# Side-chain swaps in a nanobody against an Idiomarinaceae glycolipid-binding domain-containing protein

The surface covered by the nanobody is made of strands and their connecting loops, with exposed aromatic side chains bordered by charged and polar ones. It belongs to a glycolipid-binding domain-containing protein from Idiomarinaceae, and the sequence may represent a single domain. None of these binders has been made or assayed; all structures and binding effects are predictions.

Target sequence: MNFIAEARWRSKELNSTENCQLIRQQNQWLLRGDVTIVESSKSVQWVYQIVCSNSWHTQEVRLQQSTMFPITFSRTNDGKWYKNRVYLPYLDGAHDIDLGFTPATNTLPIRRQQPKINDTMVCHAAWLRENDCSILPVEQYYTRLGDNLYEYHNPTSGFRTQLEVDKHGLVKDYGDIWFSE

Starting nanobody sequence: QVQLQESGGGLEQAGDSLRLSCAASGLTVSTNPMGWFRQAPGKEREFVAYIRASGGSTYYTNSVKGRFTISRDNAKNTVYLQMNSLKPEDTAVYYCARALHPDHAHDVEDAKYWGQGTQVTVSS

Folding the sequences together gives this model.
Amino acid sequence: MNFIAEARWRSKELNSTENCQLIRQQNQWLLRGDVTIVESSKSVQWVYQIVCSNSWHTQEVRLQQSTMFPITFSRTNDGKWYKNRVYLPYLDGAHDIDLGFTPATNTLPIRRQQPKINDTMVCHAAWLRENDCSILPVEQYYTRLGDNLYEYHNPTSGFRTQLEVDKHGLVKDYGDIWFSE
Amino acid sequence: QVQLQESGGGLEQAGDSLRLSCAASGLTVSTNPMGWFRQAPGKEREFVAYIRASGGSTYYTNSVKGRFTISRDNAKNTVYLQMNSLKPEDTAVYYCARALHPDHAHDVEDAKYWGQGTQVTVSS
């Protein structure tokens, strides 16, 4: 287990703070994070761990919201997704987990596809809906604008923004939503 | 406890204007992304407009773009929906909610703290 990098994020939009670690573990990449979201007089904590292959294919995602039961997602080598060991056939063809409460998962398609400057890549993601922890397929587009700069576009929502990342693909600035502390 | 209260609905003629208000308590509208949604008779609730917490950027569903404006008054802790050039198809119950992420603002299931709604009826 070898520590590679750490990111600290804050979001005014989500009212959150986060610590995330990038770890090298034998033939795997590991992202693990701790997110605190403050709502009025309450706080919600998310703890996550994402295990990827050496080539950045998602293998396992473990999530826990505050004191609730942990949820495990897994993706087999042939691209089948499971939630707590239950097969989810509607996610066939999705490659990357997208945890909507953190910018950590934006690293996944960037590192997996390694687009050249001016290339636009299509990303089929398994998106976690934060409110009820359901998961559904979404189509996302990333255009690499420079060494550390991407444009993100979701045509379903119409949302478009820019991402600045570090040399590891960890977000530094996500369109005024998340910024590095 | 978060409470959102919509008001300002009513019966209007096509082409008229109307402003809806959403008064918030237990939640600060200047630091939370907020949205307006609507539900026409026999239809599912749909996204109308969204205002970001930071920067105040706004997003609109295509059928209202150019006619509706979402805004907020931080001193009154209130979100508004200015509806101009009303059409009969704008007839619906209008709801205010806290939205989460602008990338998912259209997703009704990801919104929180729904108000009770206010009826808008537009006759031709």

Residues are numbered sequentially along each chain, without an antibody numbering scheme. At the start, the binder's CDR2 meets target E13, while CDR3 spreads over target F159, W178, W127 and R129 and reaches E39. Every swap is in the binder, and each candidate is built from and compared with the baseline, the best design up to that point.

## Target E13, W127 and E39

The first candidate combines P33L in CDR1 with H104F in CDR3 and is classified as affinity-enhancing in the prediction. Leucine rests against target E13, which proline only grazed. Phenylalanine gives up the histidine's hydrogen bond to target W127 but still lies against it. Nonpolar contact at these sites may outweigh the lost bond, although the swaps cannot be credited separately. Both enter the baseline.

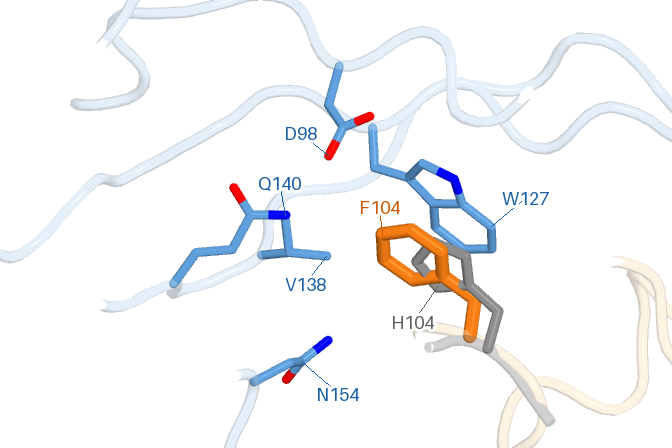
H104F near target W127, V138 and Q140, with the old side chain in gray, the new one in orange and target residues in blue. Only one of the repeated predictions is pictured each time, with dashes for its possible hydrogen bonds; a bond that most other predictions lack is treated as absent in the text.

For T31A in CDR1 with D107T in CDR3, predicted affinity is lower than the baseline's. Binder position 31 only brushes target K12 and E13 with either side chain. Binder D107, however, lies against target W127 and forms a salt bridge with R129, whereas neutral threonine loses the bridge and most of the ring contact. That is the likelier cause, and the pair is discarded.

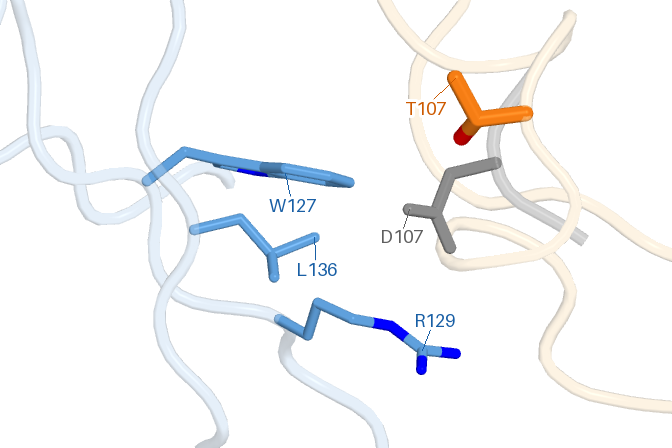
D107T beside target W127, R129 and L136.

With G26N in CDR1 and Y113F in CDR3, modelled binding stays level. Position 26 remains at the fringe of target S40. Removing the tyrosine hydroxyl ends a hydrogen bond to target E39 and loosens contact there, apparently at little cost. The baseline is unchanged.

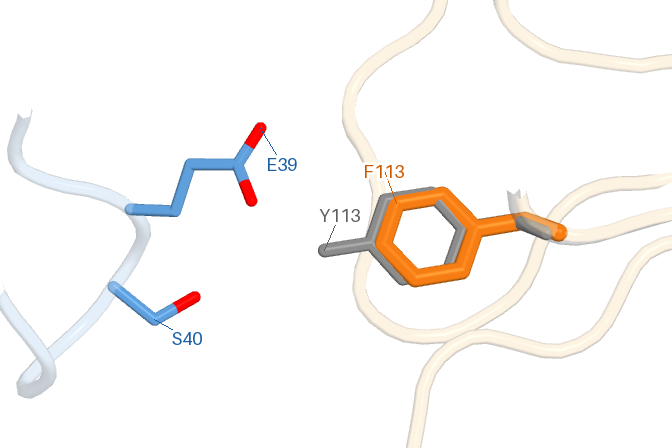
Y113F beside target E39 and S40.

The computed binding outlook for L33E with the CDR2 swap R52K is strongly negative. No reliable bound arrangement emerges, so the new contacts are unknown. In the baseline, both binder residues touch target E13, and R52 forms salt bridges with E13 and D176. Glutamate may be repelled by this acidic patch, and lysine may not reproduce arginine's broad reach. Neither is kept.

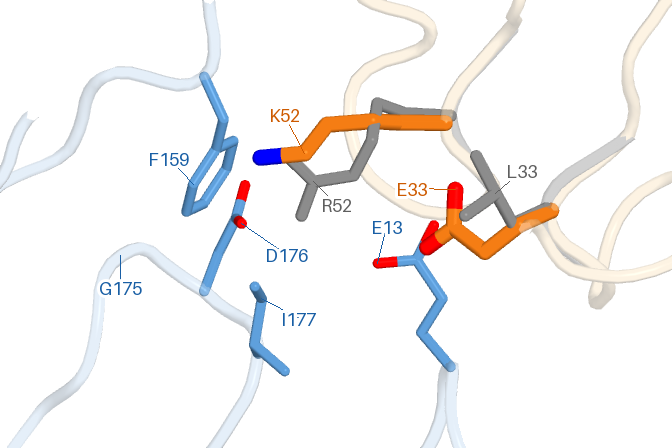
R52K and L33E laid onto the baseline's pose, near target E13, G175 and D176.

## CDR3 and the target stretch from W127 to N131

The CDR3 pair D110L and A111V is predicted to be affinity-reducing. Binder D110 lies against target W127 and R129 and hydrogen-bonds to the backbone of E130 and N131. Leucine keeps the surface contact but cannot make those bonds, and valine loses the backbone bond from binder A111 to target N131. The loop probably loses polar anchoring, and the baseline stands.

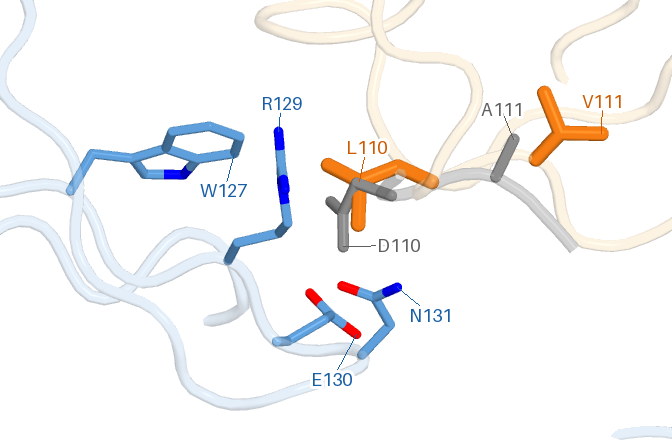
D110L and A111V near target W127, R129, E130 and N131.

For D107E with D110I, computed affinity is far lower. Glutamate retains the charge and the contact with target W127, yet the salt bridge to R129 disappears, suggesting that side-chain length matters. Isoleucine touches target W127 and R129 without the aspartate's hydrogen bonds. Both are rejected.

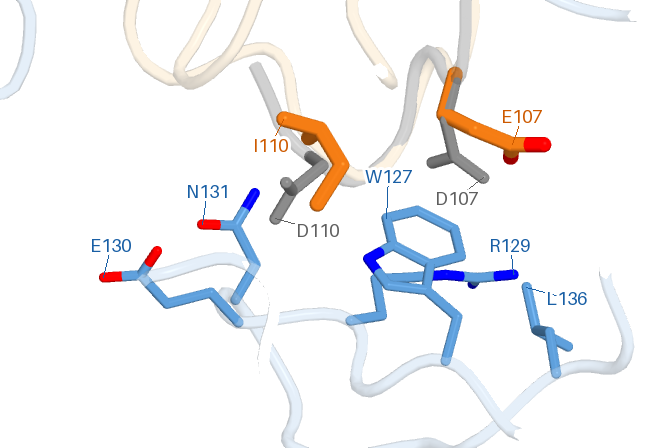
D110I and D107E near target W127, R129, E130 and N131.

With L33Y and the CDR3 swap E109T in place, predicted binding falls. Tyrosine adds a hydrogen bond to target E13 and contact with L14, while threonine keeps the glutamate's contacts and adds a hydrogen bond to target R129. Elsewhere, binder A53 loses its backbone bond to target E13, and binder R52 its bridge to D176. The larger ring may displace CDR2, but the contacts do not settle the cause. The pair is dropped.

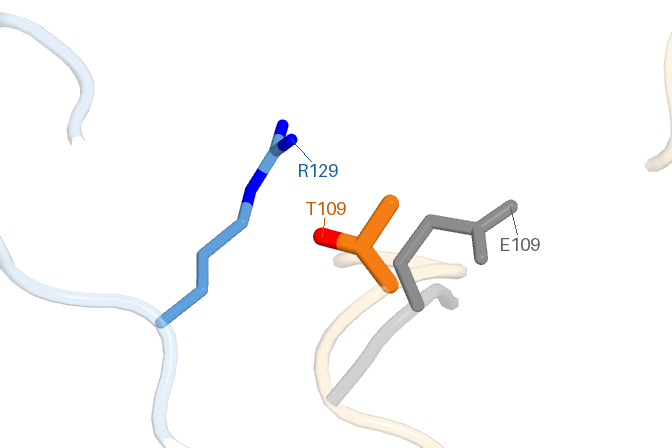
E109T beside target R129.

The modelled outlook for D107S with D110S is strongly negative. S107 makes no lasting contact, and S110 retains only target W127. Without the two carboxylates, the salt bridge to target R129 and the bonds to the E130 and N131 backbone are gone, so small polar groups seem inadequate substitutes. The baseline is retained.

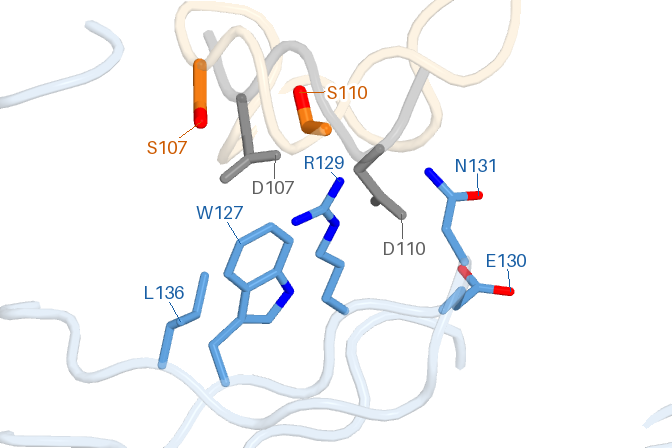
D110S and D107S near target W127, R129, E130 and N131.

H101S with A111Y, both in CDR3, is classified by prediction as strongly affinity-reducing. In the baseline, binder H101 rests on target W178, and A111 bonds through its backbone to target N131. Serine would remove a ring contact and tyrosine could crowd the loop, but the complex cannot be modelled with confidence, leaving both explanations tentative. Neither swap advances.

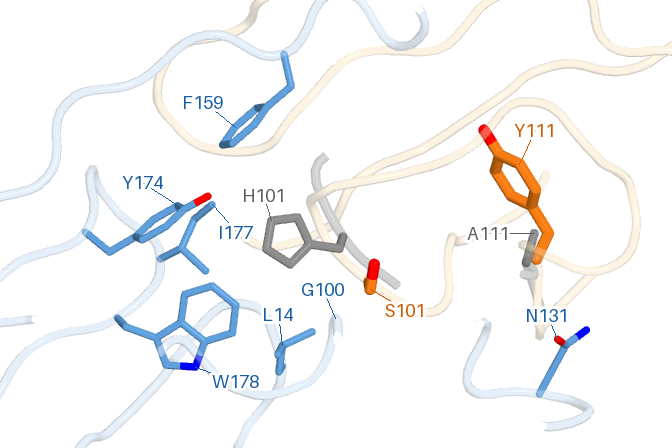
H101S and A111Y, with target F159, W178 and N131 among the surrounding residues.

For T31K with D107F, expected affinity is lower. Lysine only skims target E13. Phenylalanine lies against target W127 and V138 but forfeits the salt bridge to R129, and added nonpolar contact appears not to replace that charge pairing. The pair is set aside.

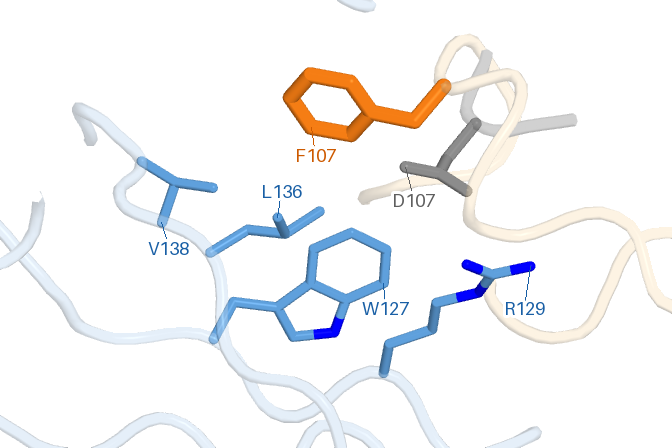
D107F near target W127, R129, L136 and V138.

With A99I and E109D in CDR3, predicted binding rises. The shorter aspartate keeps the contact with target R129 and the backbone bond to N131, and now forms a salt bridge with R129. Position 99 has no persistent target contact before or after, so any contribution from isoleucine is presumably indirect, perhaps through loop shape. Their shares are unresolved, and both join the baseline.

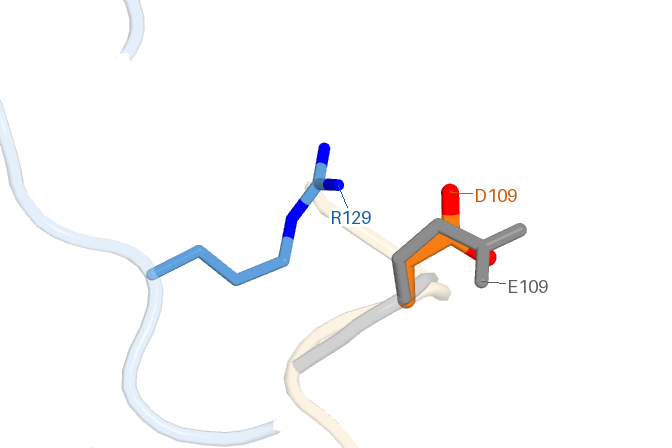
E109D beside target R129.

## The aromatic surface and its borders

The computed outlook for G26E with F104M is neutral. Position 26 keeps its backbone hydrogen bond to target S40, which needs no particular side chain. Methionine retains contact with target W127 and extends to L136 and V138, while neighboring binder residues trade contacts around W127. The flexible chain seems an acceptable substitute here, but the baseline keeps G26 and F104.

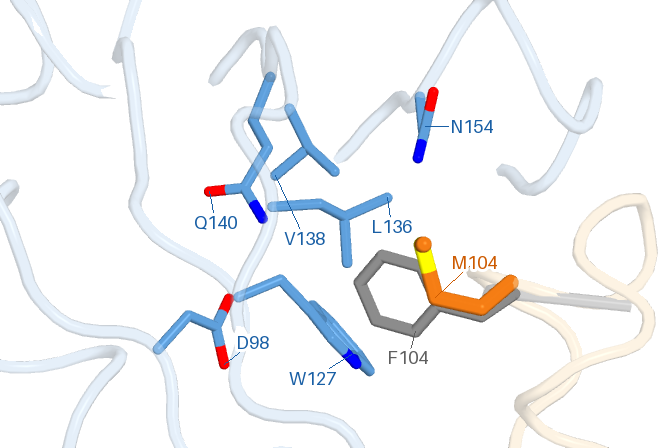
F104M near target W127, L136 and V138.

The CDR3 pair P102H and D110Y is predicted to be strongly affinity-reducing. Proline sits against target F159 and I177; histidine keeps these contacts, reaches Y174 and W178, and adds hydrogen bonds to S157 and Y174. Tyrosine still covers target W127 and R129 but loses the bond to the E130 backbone. That loss, or the removal of proline's rigidity, may outweigh the added contacts. Both are discarded.

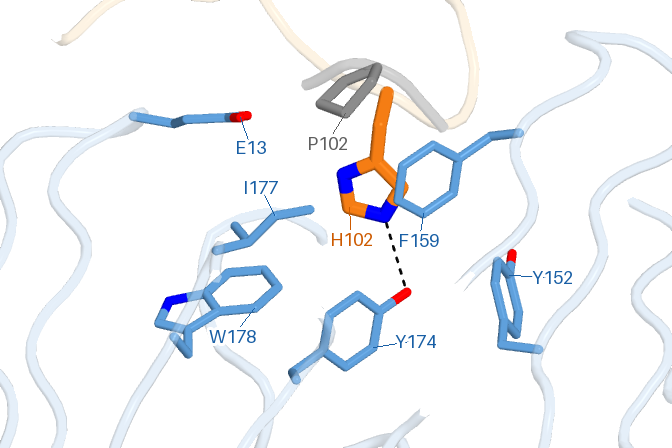
P102H near target F159, Y174, I177 and W178.

For L33M with F104L, modelled affinity is lower. Methionine makes only marginal contact with target E13, where leucine fitted closely. L104 touches target W127 and L136, but binder H101 loses its contact with target W178. Either swap could be responsible, and neither is kept.

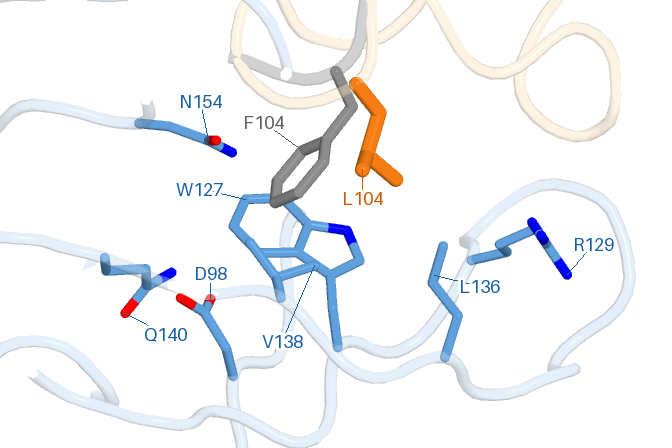
F104L near target W127, L136 and V138.

With D109G and A111S in place, computed binding stays level. Both positions keep their backbone hydrogen bonds to target N131, although glycine loses the side-chain contact and salt bridge with R129. The bridge from position 109 thus appears dispensable in this pairing, which cautions against crediting it for the earlier gain. The baseline does not change.

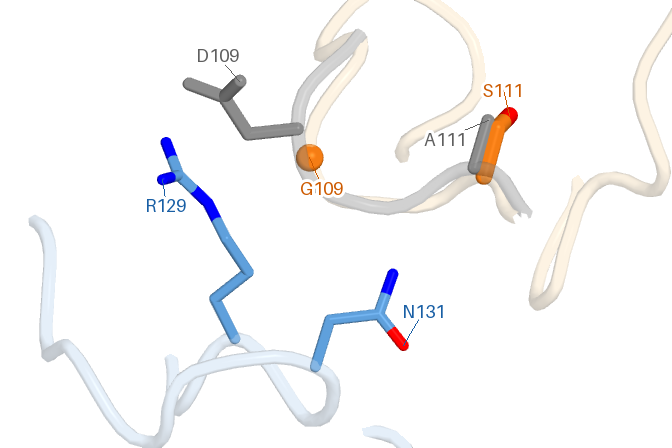
D109G and A111S beside target R129 and N131.

The predicted outlook for L33G with F104Y is strongly negative. Glycine gives up nearly all of leucine's contact with target E13. Tyrosine stays against target W127 and adds hydrogen bonds to D98 and Q140. These bonds may not repay the cost of stripping water from the hydroxyl, or the gap at position 33 may dominate. The pair is rejected.

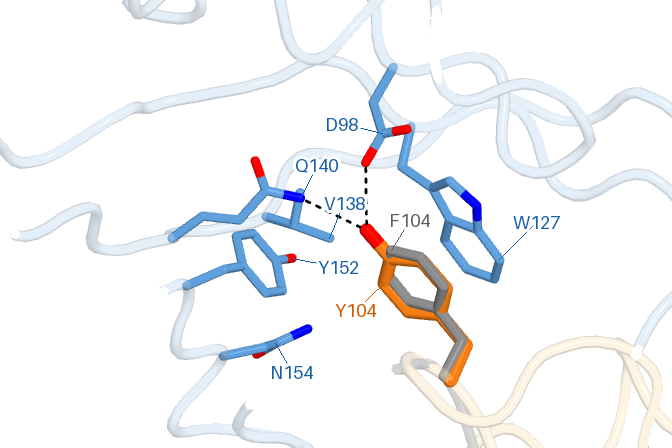
F104Y near target D98, W127 and Q140.

G26I with F104L is classified as affinity-reducing in the model. Isoleucine loses the backbone bond to target S40, while leucine maintains contact with target W127. Both candidates carrying F104L fare worse, and in both, binder Y59 loses its bond to the backbone of target S157. Branched leucine may suit this site less well than phenylalanine or methionine, though it is never tried alone. The baseline stands.

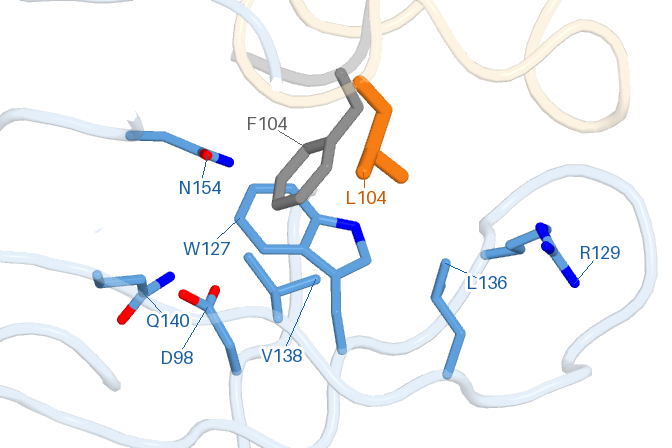
F104L near target D98, W127 and V138.

## The interface as a whole

The best design carries P33L, A99I, H104F and E109D. Its predicted binding is far better than that of the starting nanobody, and its interface is modelled with confidence.

Final nanobody sequence: QVQLQESGGGLEQAGDSLRLSCAASGLTVSTNLMGWFRQAPGKEREFVAYIRASGGSTYYTNSVKGRFTISRDNAKNTVYLQMNSLKPEDTAVYYCARILHPDFAHDVDDAKYWGQGTQVTVSS

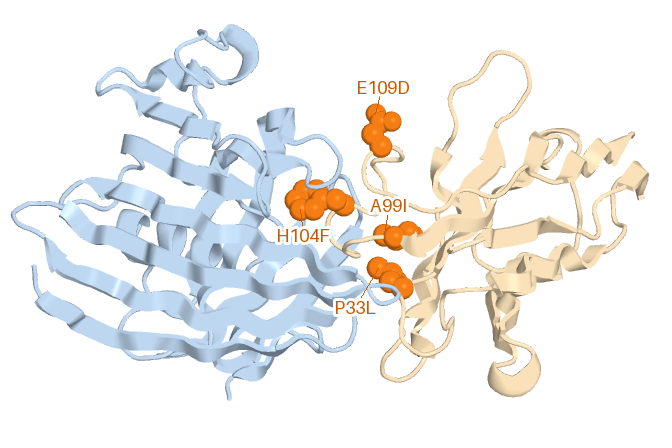
The final complex, with the target in pale blue, the binder in pale orange and side chains that differ from the start as orange spheres.

The predictions favor a CDR3 that pairs nonpolar cover with short, well-placed acids. Binder H101 and P102 lie on the aromatic patch around target F159 and W178, while binder D103, never varied, hydrogen-bonds to target Y152 and N154. Against target W127, position 104 favors phenylalanine, with methionine apparently tolerated. Aspartate is preferred at binder 107, bridging to target R129, and at 110, bonding to the E130 backbone. Every candidate replacing either one loses predicted affinity, although always alongside a second swap.

At target E13, the predictions favor binder L33 beside R52. The final I99 and D109 are favored as a pair, yet position 109 also tolerates glycine, and position 111 appears best kept small, with its backbone bonded to target N131. Binder position 26 and the Y113 hydroxyl seem less critical. The changes to avoid are loss or lengthening of the acids at 107 and 110, bulk at 111, an acid or glycine at 33, and leucine or tyrosine at 104, even where the new side chain adds contacts.